Target, gamma-soluble NSF attachment protein from rosids: MFSVTQRYLDAAPLQLKFGLAASKCNATNSQCKAYLSAIIIYLYTNDYKQAEMCYNDCSQIDAFCKSDQNRCASNLLAAYSDGDIEEIKRIAQSSSISNLDHSMIRLARKLPTGDVSALKGNTARQEDQPLDENDLT

Starting binder, an 82-residue minibinder: NLKELVSLLLEQFILALELAREEEDPEDAYHEIHRNLQKRLRDIGKEIKKNSGDKDEKKEVAYVIKEALIKSKEILRSSLEQ

In silico complex, binder last:
């Protein structure tokens, strides 16, 4: 049985394919939401590097480069790079993410901050990490 | 173009159902995921129609969305029977 993390790793490329198809239908708002969604999925799987690469690739698309979704993704990646846990949580509740579909809103609320905590030192029991042992680790 | 977009949305729907199979009571999750898909289908249809000035294109969009909604019910039924 595949792990939940592996299924999310399948979900991110699917969002990217959907975004490209949306642009072909002149649905650029849906395209930009899909790109933000893919970046959030990569961050959820604790893969900052893949999320950053995805952001840079998507930003080559003019519609996304100029979008509110791009600004949200940029701020979120910067918050992770700065180790700013409070900023990560603030952005996860922002309007740009609240306008995504319901499943993505829920996923963004579960964004991991464990790597950020490790960068600030080894504070094993400080944070809002999920208490459920069945979550991704 | 449109049929490809809808096919990908249905693929996202199928993957979401697969993820929900791990839950203790997946039937409630399946129905919620289906409601969310229906909303996504209607919303994407509205966005495409909003950007179109062609009456025939708007009718084609409505037809494709309707067929996708019907297919989503078939997919839901199959998942509930598993």

The site was mostly helical. Binder helix 1 lay along target R7, Y8, A11, L14, F18, A21 and C25, while binder helix 2 reached target N26 to S30 at one end and D101, H102 and R106 at the other. Every structure and effect described here came from a prediction, and none was measured. Each design was built on and compared with the reference, the best design up to that point.

L19V+I48Y was predicted to weaken binding greatly. The shorter V19 kept target Y8 but lost R7, and Y48 touched target C25 as isoleucine had. Binder E47 also lost its hydrogen bonds to the backbone of target T28 and N29, possibly because the bulky tyrosine next to it disturbed the fit.

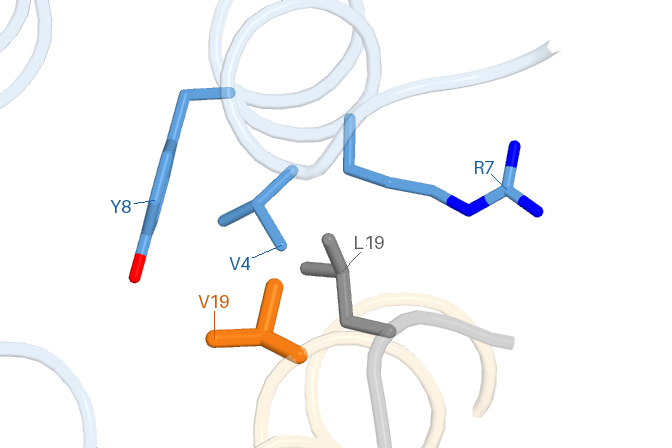
L19V near target V4, R7 and Y8, with the old side chain in gray, the new one in orange and target residues in blue. The close-ups each come from a single predicted structure, whose polar contacts are dashed; the text follows the consensus of the predictions, so the two can differ.

Q12D+N51E was computed to be unfavorable. D12 gained a hydrogen bond to target Q15 but gave up contact with F18. E51 still touched target N26, without asparagine's hydrogen bond to its backbone. A carboxylate cannot donate a hydrogen bond as an amide does, which may have contributed.

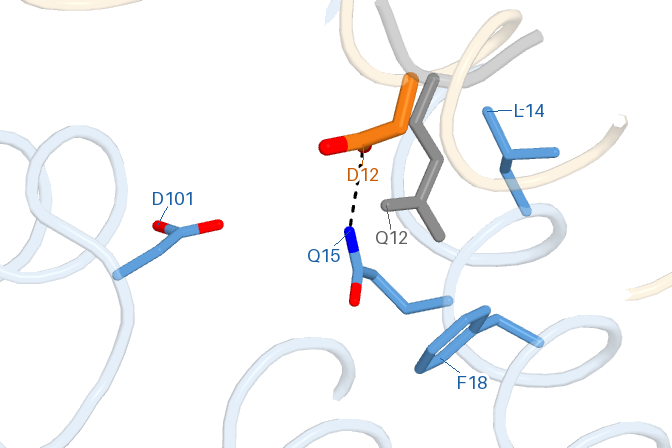
Q12D with target L14, Q15, F18 and D101.

E18D+L19F left predicted binding about the same. D18 lost the backbone hydrogen bond to target R7, and F19 kept R7 but not Y8. Neither contact appeared essential here.

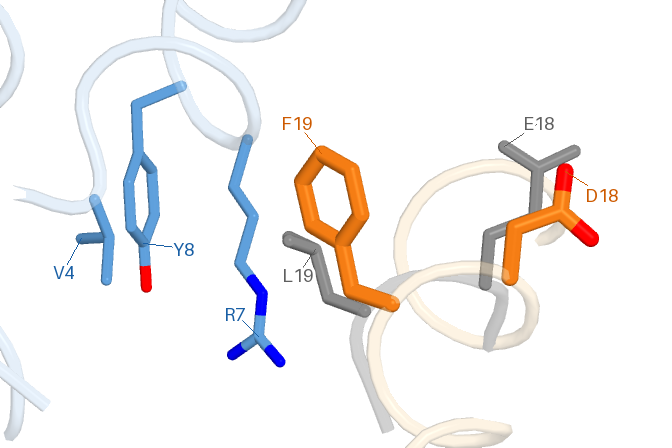
E18D+L19F beside target V4, R7 and Y8.

For L19M+E47Q, the predicted effect was strongly negative. M19 retained target R7 and Y8. Q47, however, only grazed target N26 and A27, whereas glutamate had hydrogen-bonded to the backbone of T28, N29 and S30 and to the S30 side chain. A carboxylate suits a run of backbone NH groups at the start of a helix, so losing it was the likelier cause.

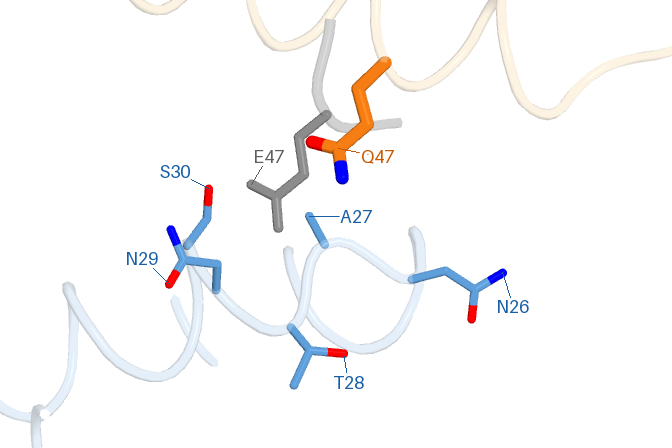
E47Q and the target stretch from N26 to S30.

L15Q+E22T was computed to be roughly neutral. Q15 touched target A11 and L14 where leucine had touched D10 and A11, and T22 exchanged contact with target M1 for a faint one with R7. Position 15 seemed able to take a neutral polar side chain of similar length.

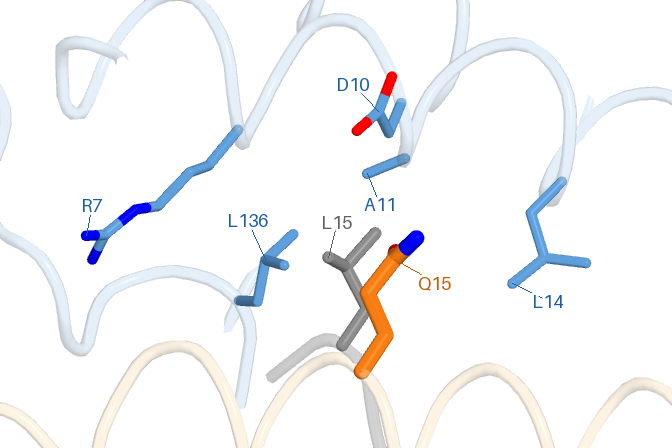
L15Q among target R7, D10, A11 and L14.

L15K+E18L was predicted to bind worse. K15 formed a salt bridge with target D10 but no longer rested against A11, and L18 lost the hydrogen bond to target R7. Binder I44 gained contact with target F18. Since the R7 bond had been lost before at no evident cost, the poorer packing at position 15 was a plausible explanation.

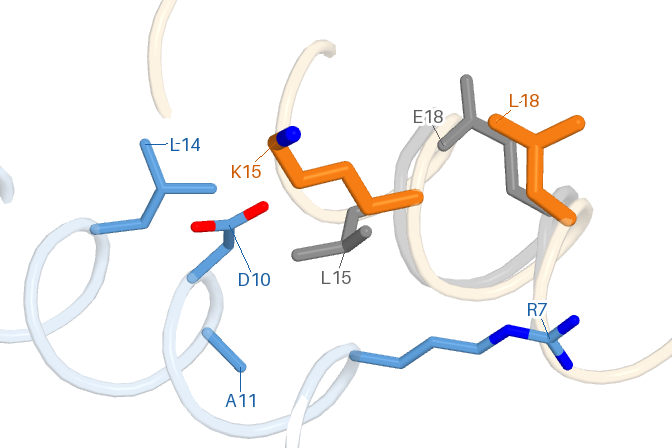
L15K+E18L facing target R7, D10, A11 and L14.

K3R+I44L was predicted to strengthen binding and became the reference. Position 3 made no lasting contact with the target as either residue. I44 had only brushed target A27 and S30, whereas L44 reached F18. Leucine's different branching may have helped it cover this aromatic ring, although the two changes were not separated.

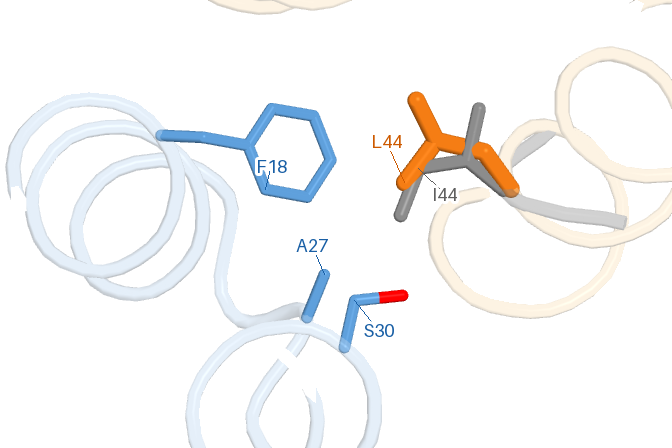
I44L with target F18, A27 and S30.

L9K+L19F had no clear predicted effect. K9 stayed against target F18 and added a salt bridge to D101, while F19 added target A11 to R7 and Y8. Binder Q12 gained target Q15 and F18, and binder E23 paired with target R106, but binder L15 lost target R7 and D10. Gains and losses may have cancelled.

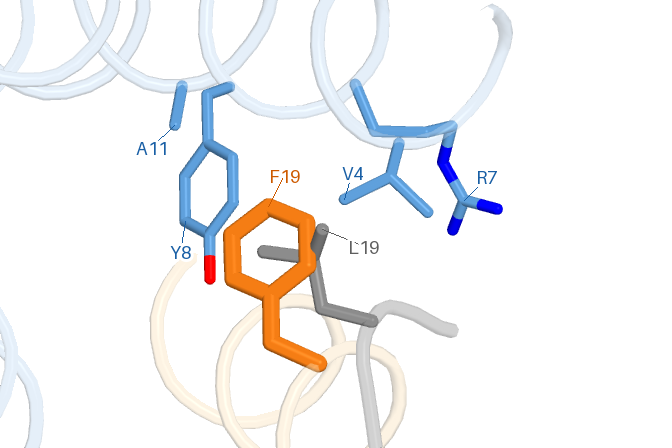
L19F next to target V4, R7, Y8 and A11.

Q12F+E32T was computed to be highly unfavorable. F12 spread over target L14, Q15 and F18, but T32 lost glutamate's hydrogen bond to target H102 and salt bridge with R106. Binder E11, L15 and L44 lost target L14, D10 and F18, respectively, and a new link from binder E23 to target R106 did not compensate. Crowding by the ring, loss of the acid, or both could have been responsible.

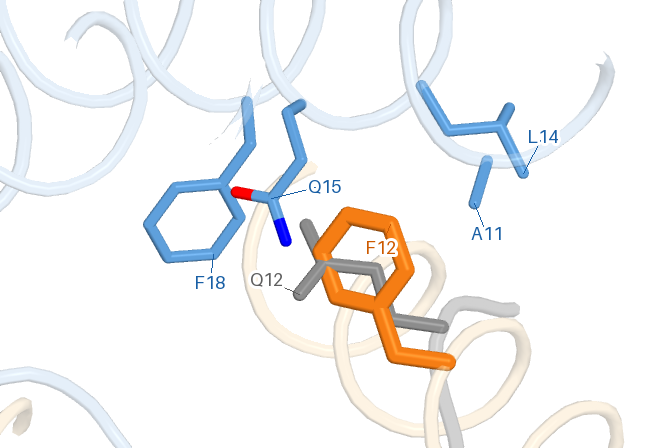
Q12F against target A11, L14, Q15 and F18.

The predicted effect of L2I+E47T was negative. Position 2 remained at the fringe of target C25. T47 kept target A27 but none of the hydrogen bonds to T28, N29 and S30, while binder Q12 and N51 gained packing against target F18 and N26. As with glutamine, the result suggested that position 47 needed glutamate's charge and reach.

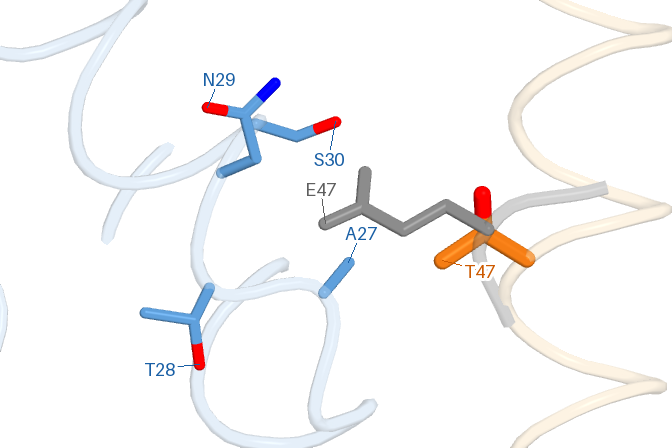
E47T beside target A27, T28, N29 and S30.

L15A+L44Y was predicted to bind far worse. The binder could not be placed reliably, so its contacts could not be read. The replaced leucines had covered target R7, D10 and A11 from position 15 and F18 from position 44. Alanine may have left a gap, or tyrosine may have been too large.

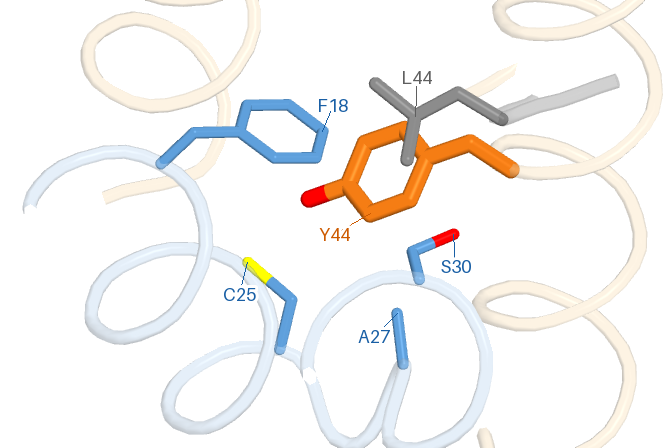
L44Y with target F18, C25, A27 and S30.

With N51S+K55D, predicted binding was essentially unchanged. S51 lost the hydrogen bond to the backbone of target N26 and only skimmed C25 and N26, while position 55 stayed out of the interface. That bond thus looked dispensable, which cast more suspicion on D12 or the added charge in Q12D+N51E.

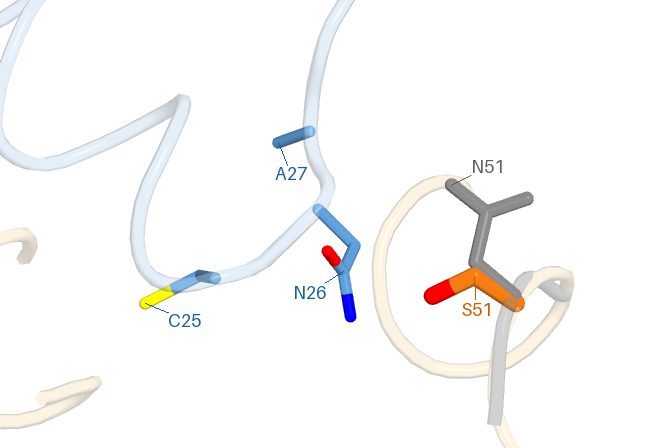
N51S near target C25, N26 and A27.

L19I+N36S was computed to be favorable, and both changes were carried forward. I19 touched target R7 and Y8 just as leucine had. N36 had simply rested against target H102, whereas S36 hydrogen-bonded to its backbone, and binder E32 gained packing against the same histidine. The small hydroxyl side chain may have allowed a closer approach, though a contribution from I19 could not be excluded.

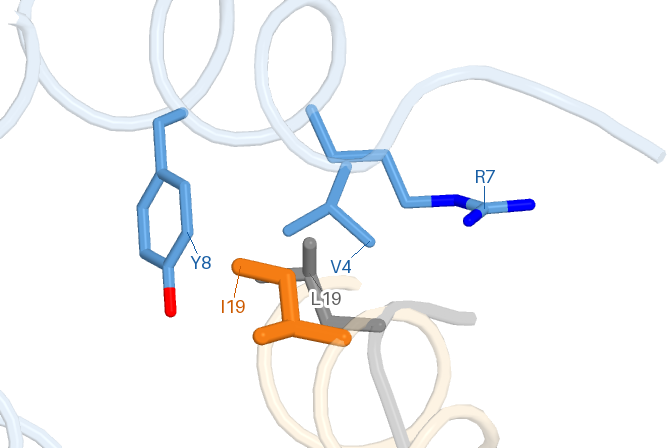
L19I alongside target V4, R7 and Y8.

L5M+L44W was predicted to weaken binding sharply. M5 kept target F18, A21, A22 and C25, and binder E4 gained target A21. W44 made only marginal contact with target F18, A27 and S30, as did L44 in this reference. The contacts did not explain the drop, although both designs with an aromatic residue at 44 fared badly.

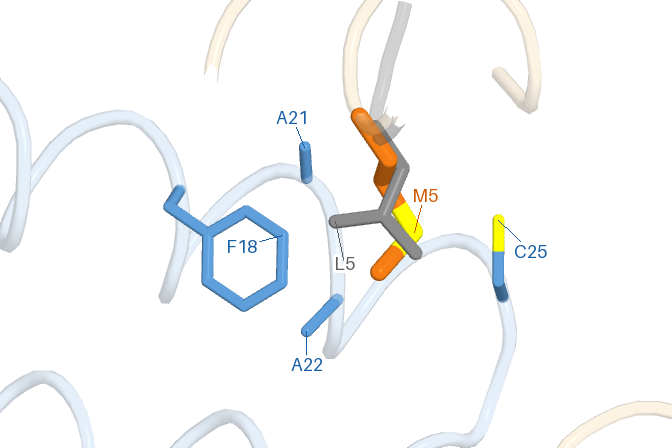
L5M among target F18, A21, A22 and C25.

E22A+A29E was predicted to bind better and became the reference. A22 gave up the packing against target V4 and salt bridge with R7 that E22 had been making. Where alanine had made no lasting contact, E29 touched target H102 and R106, forming a hydrogen bond with the first and a salt bridge with the second. Binder D25 also paired with target R106, and binder E23 reached target V4 and Y8, while binder E32 lost its hydrogen bond to target H102. Extra acid facing this basic patch probably helped.

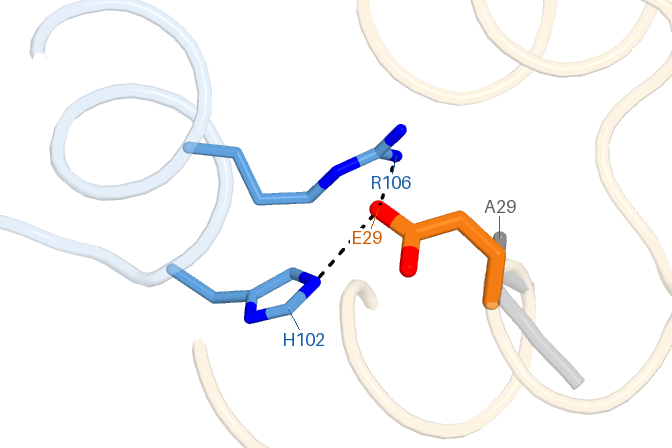
A29E facing target H102 and R106.

I48V+E81A was computed to make little difference. The smaller V48 drew back from target C25, only grazing it and A27, and position 81 stayed clear of the target. Close packing at 48 did not seem essential.

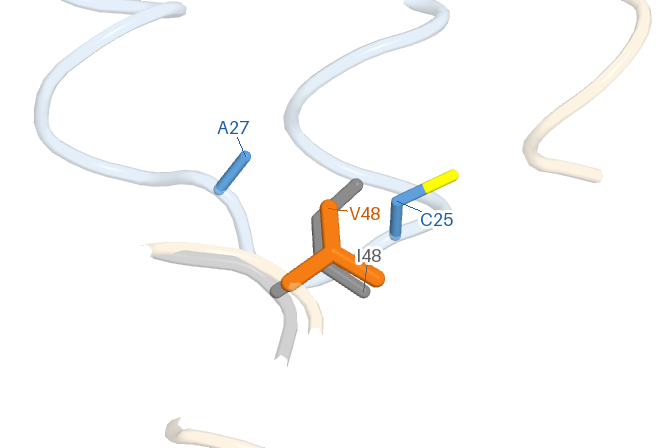
I48V near target C25 and A27.

For I19A+E29K, the predicted effect was negative. A19 lost target Y8 and nearly lost R7. K29 put a positive charge beside target R106 in place of the bonds to H102 and R106, although binder E32 picked up a salt bridge with that arginine. Binder Q12 lost target F18, and binder E23 lost target V4 and Y8. Repulsion and reduced packing could both have contributed.

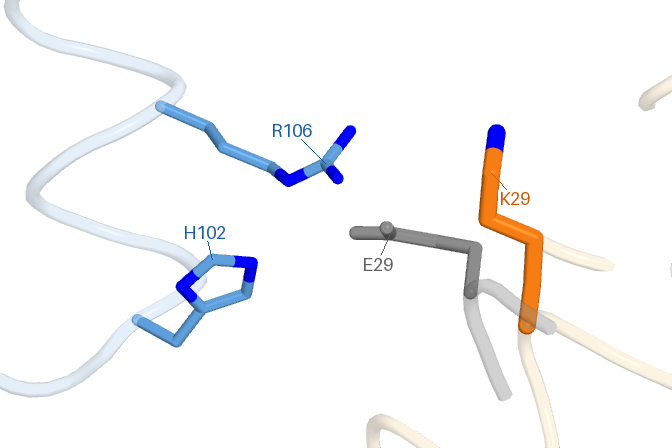
E29K beside target H102 and R106.

A16D+E23Q left predicted binding about level. D16, replacing an alanine that had hardly reached target S103, hydrogen-bonded to it but sat near the like charge of target D101. Q23 kept target V4 while losing the hydrogen bond to Y8 and salt bridge with K110. Those links appeared optional, unless the new bond offset their loss.

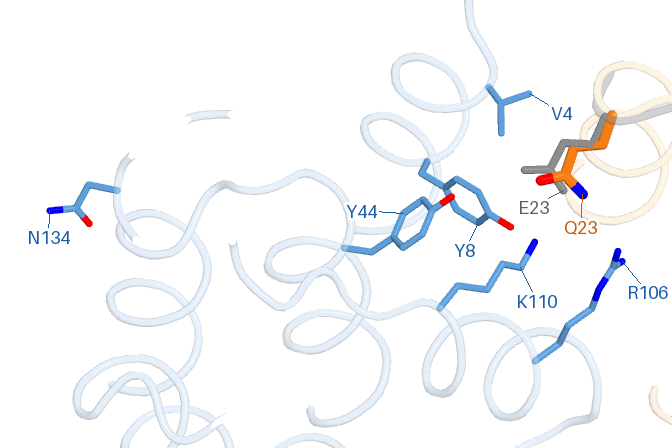
E23Q with target V4, Y8, R106 and K110.

The best design overall carried K3R+L19I+E22A+A29E+N36S+I44L. It was predicted to bind far better than the starting design, with a confidently modelled interface.

Final binder: NLRELVSLLLEQFILALEIARAEEDPEDEYHEIHRSLQKRLRDLGKEIKKNSGDKDEKKEVAYVIKEALIKSKEILRSSLEQ

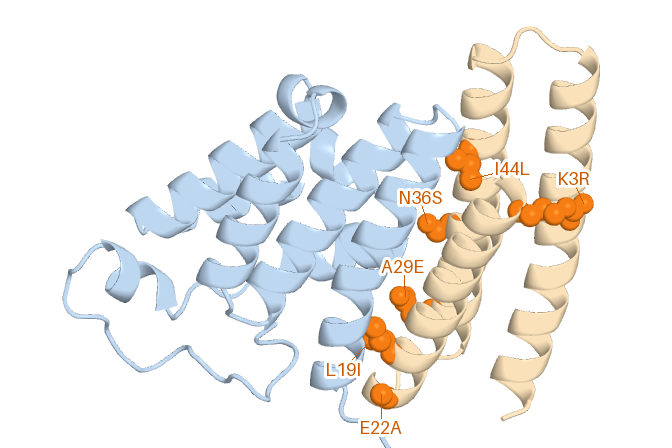
The final complex, with the target in pale blue, the binder in pale orange and side chains that differ from the start as orange spheres.

Changes always came in pairs, so preferences at single positions remained inferences. The predictions favored a largely nonpolar face on binder helix 1, with L5, L8 and L9 around target F18, Q12 and L15 along target A11, L14 and F18, and a sizeable hydrophobic residue such as I19 against target R7 and Y8. On binder helix 2, they favored glutamate at 47 to accept hydrogen bonds from target T28 to S30, and leucine at 44. Opposite target H102 and R106, they favored acids at binder 25, 29 and 32 and a small hydrogen-bonding serine at 36, with binder R40 pairing with target D101.

The predictions argued against replacing binder E47 or E32 with a neutral residue, placing lysine at 29, or putting aromatic side chains at 12, 44 or 48. Alanine or lysine at 15, alanine or valine at 19 and aspartate at 12 also appeared only in designs predicted to bind worse. Binder positions 18, 22, 23 and 51 tolerated conservative or smaller replacements, and an added salt bridge did not by itself ensure better predicted binding.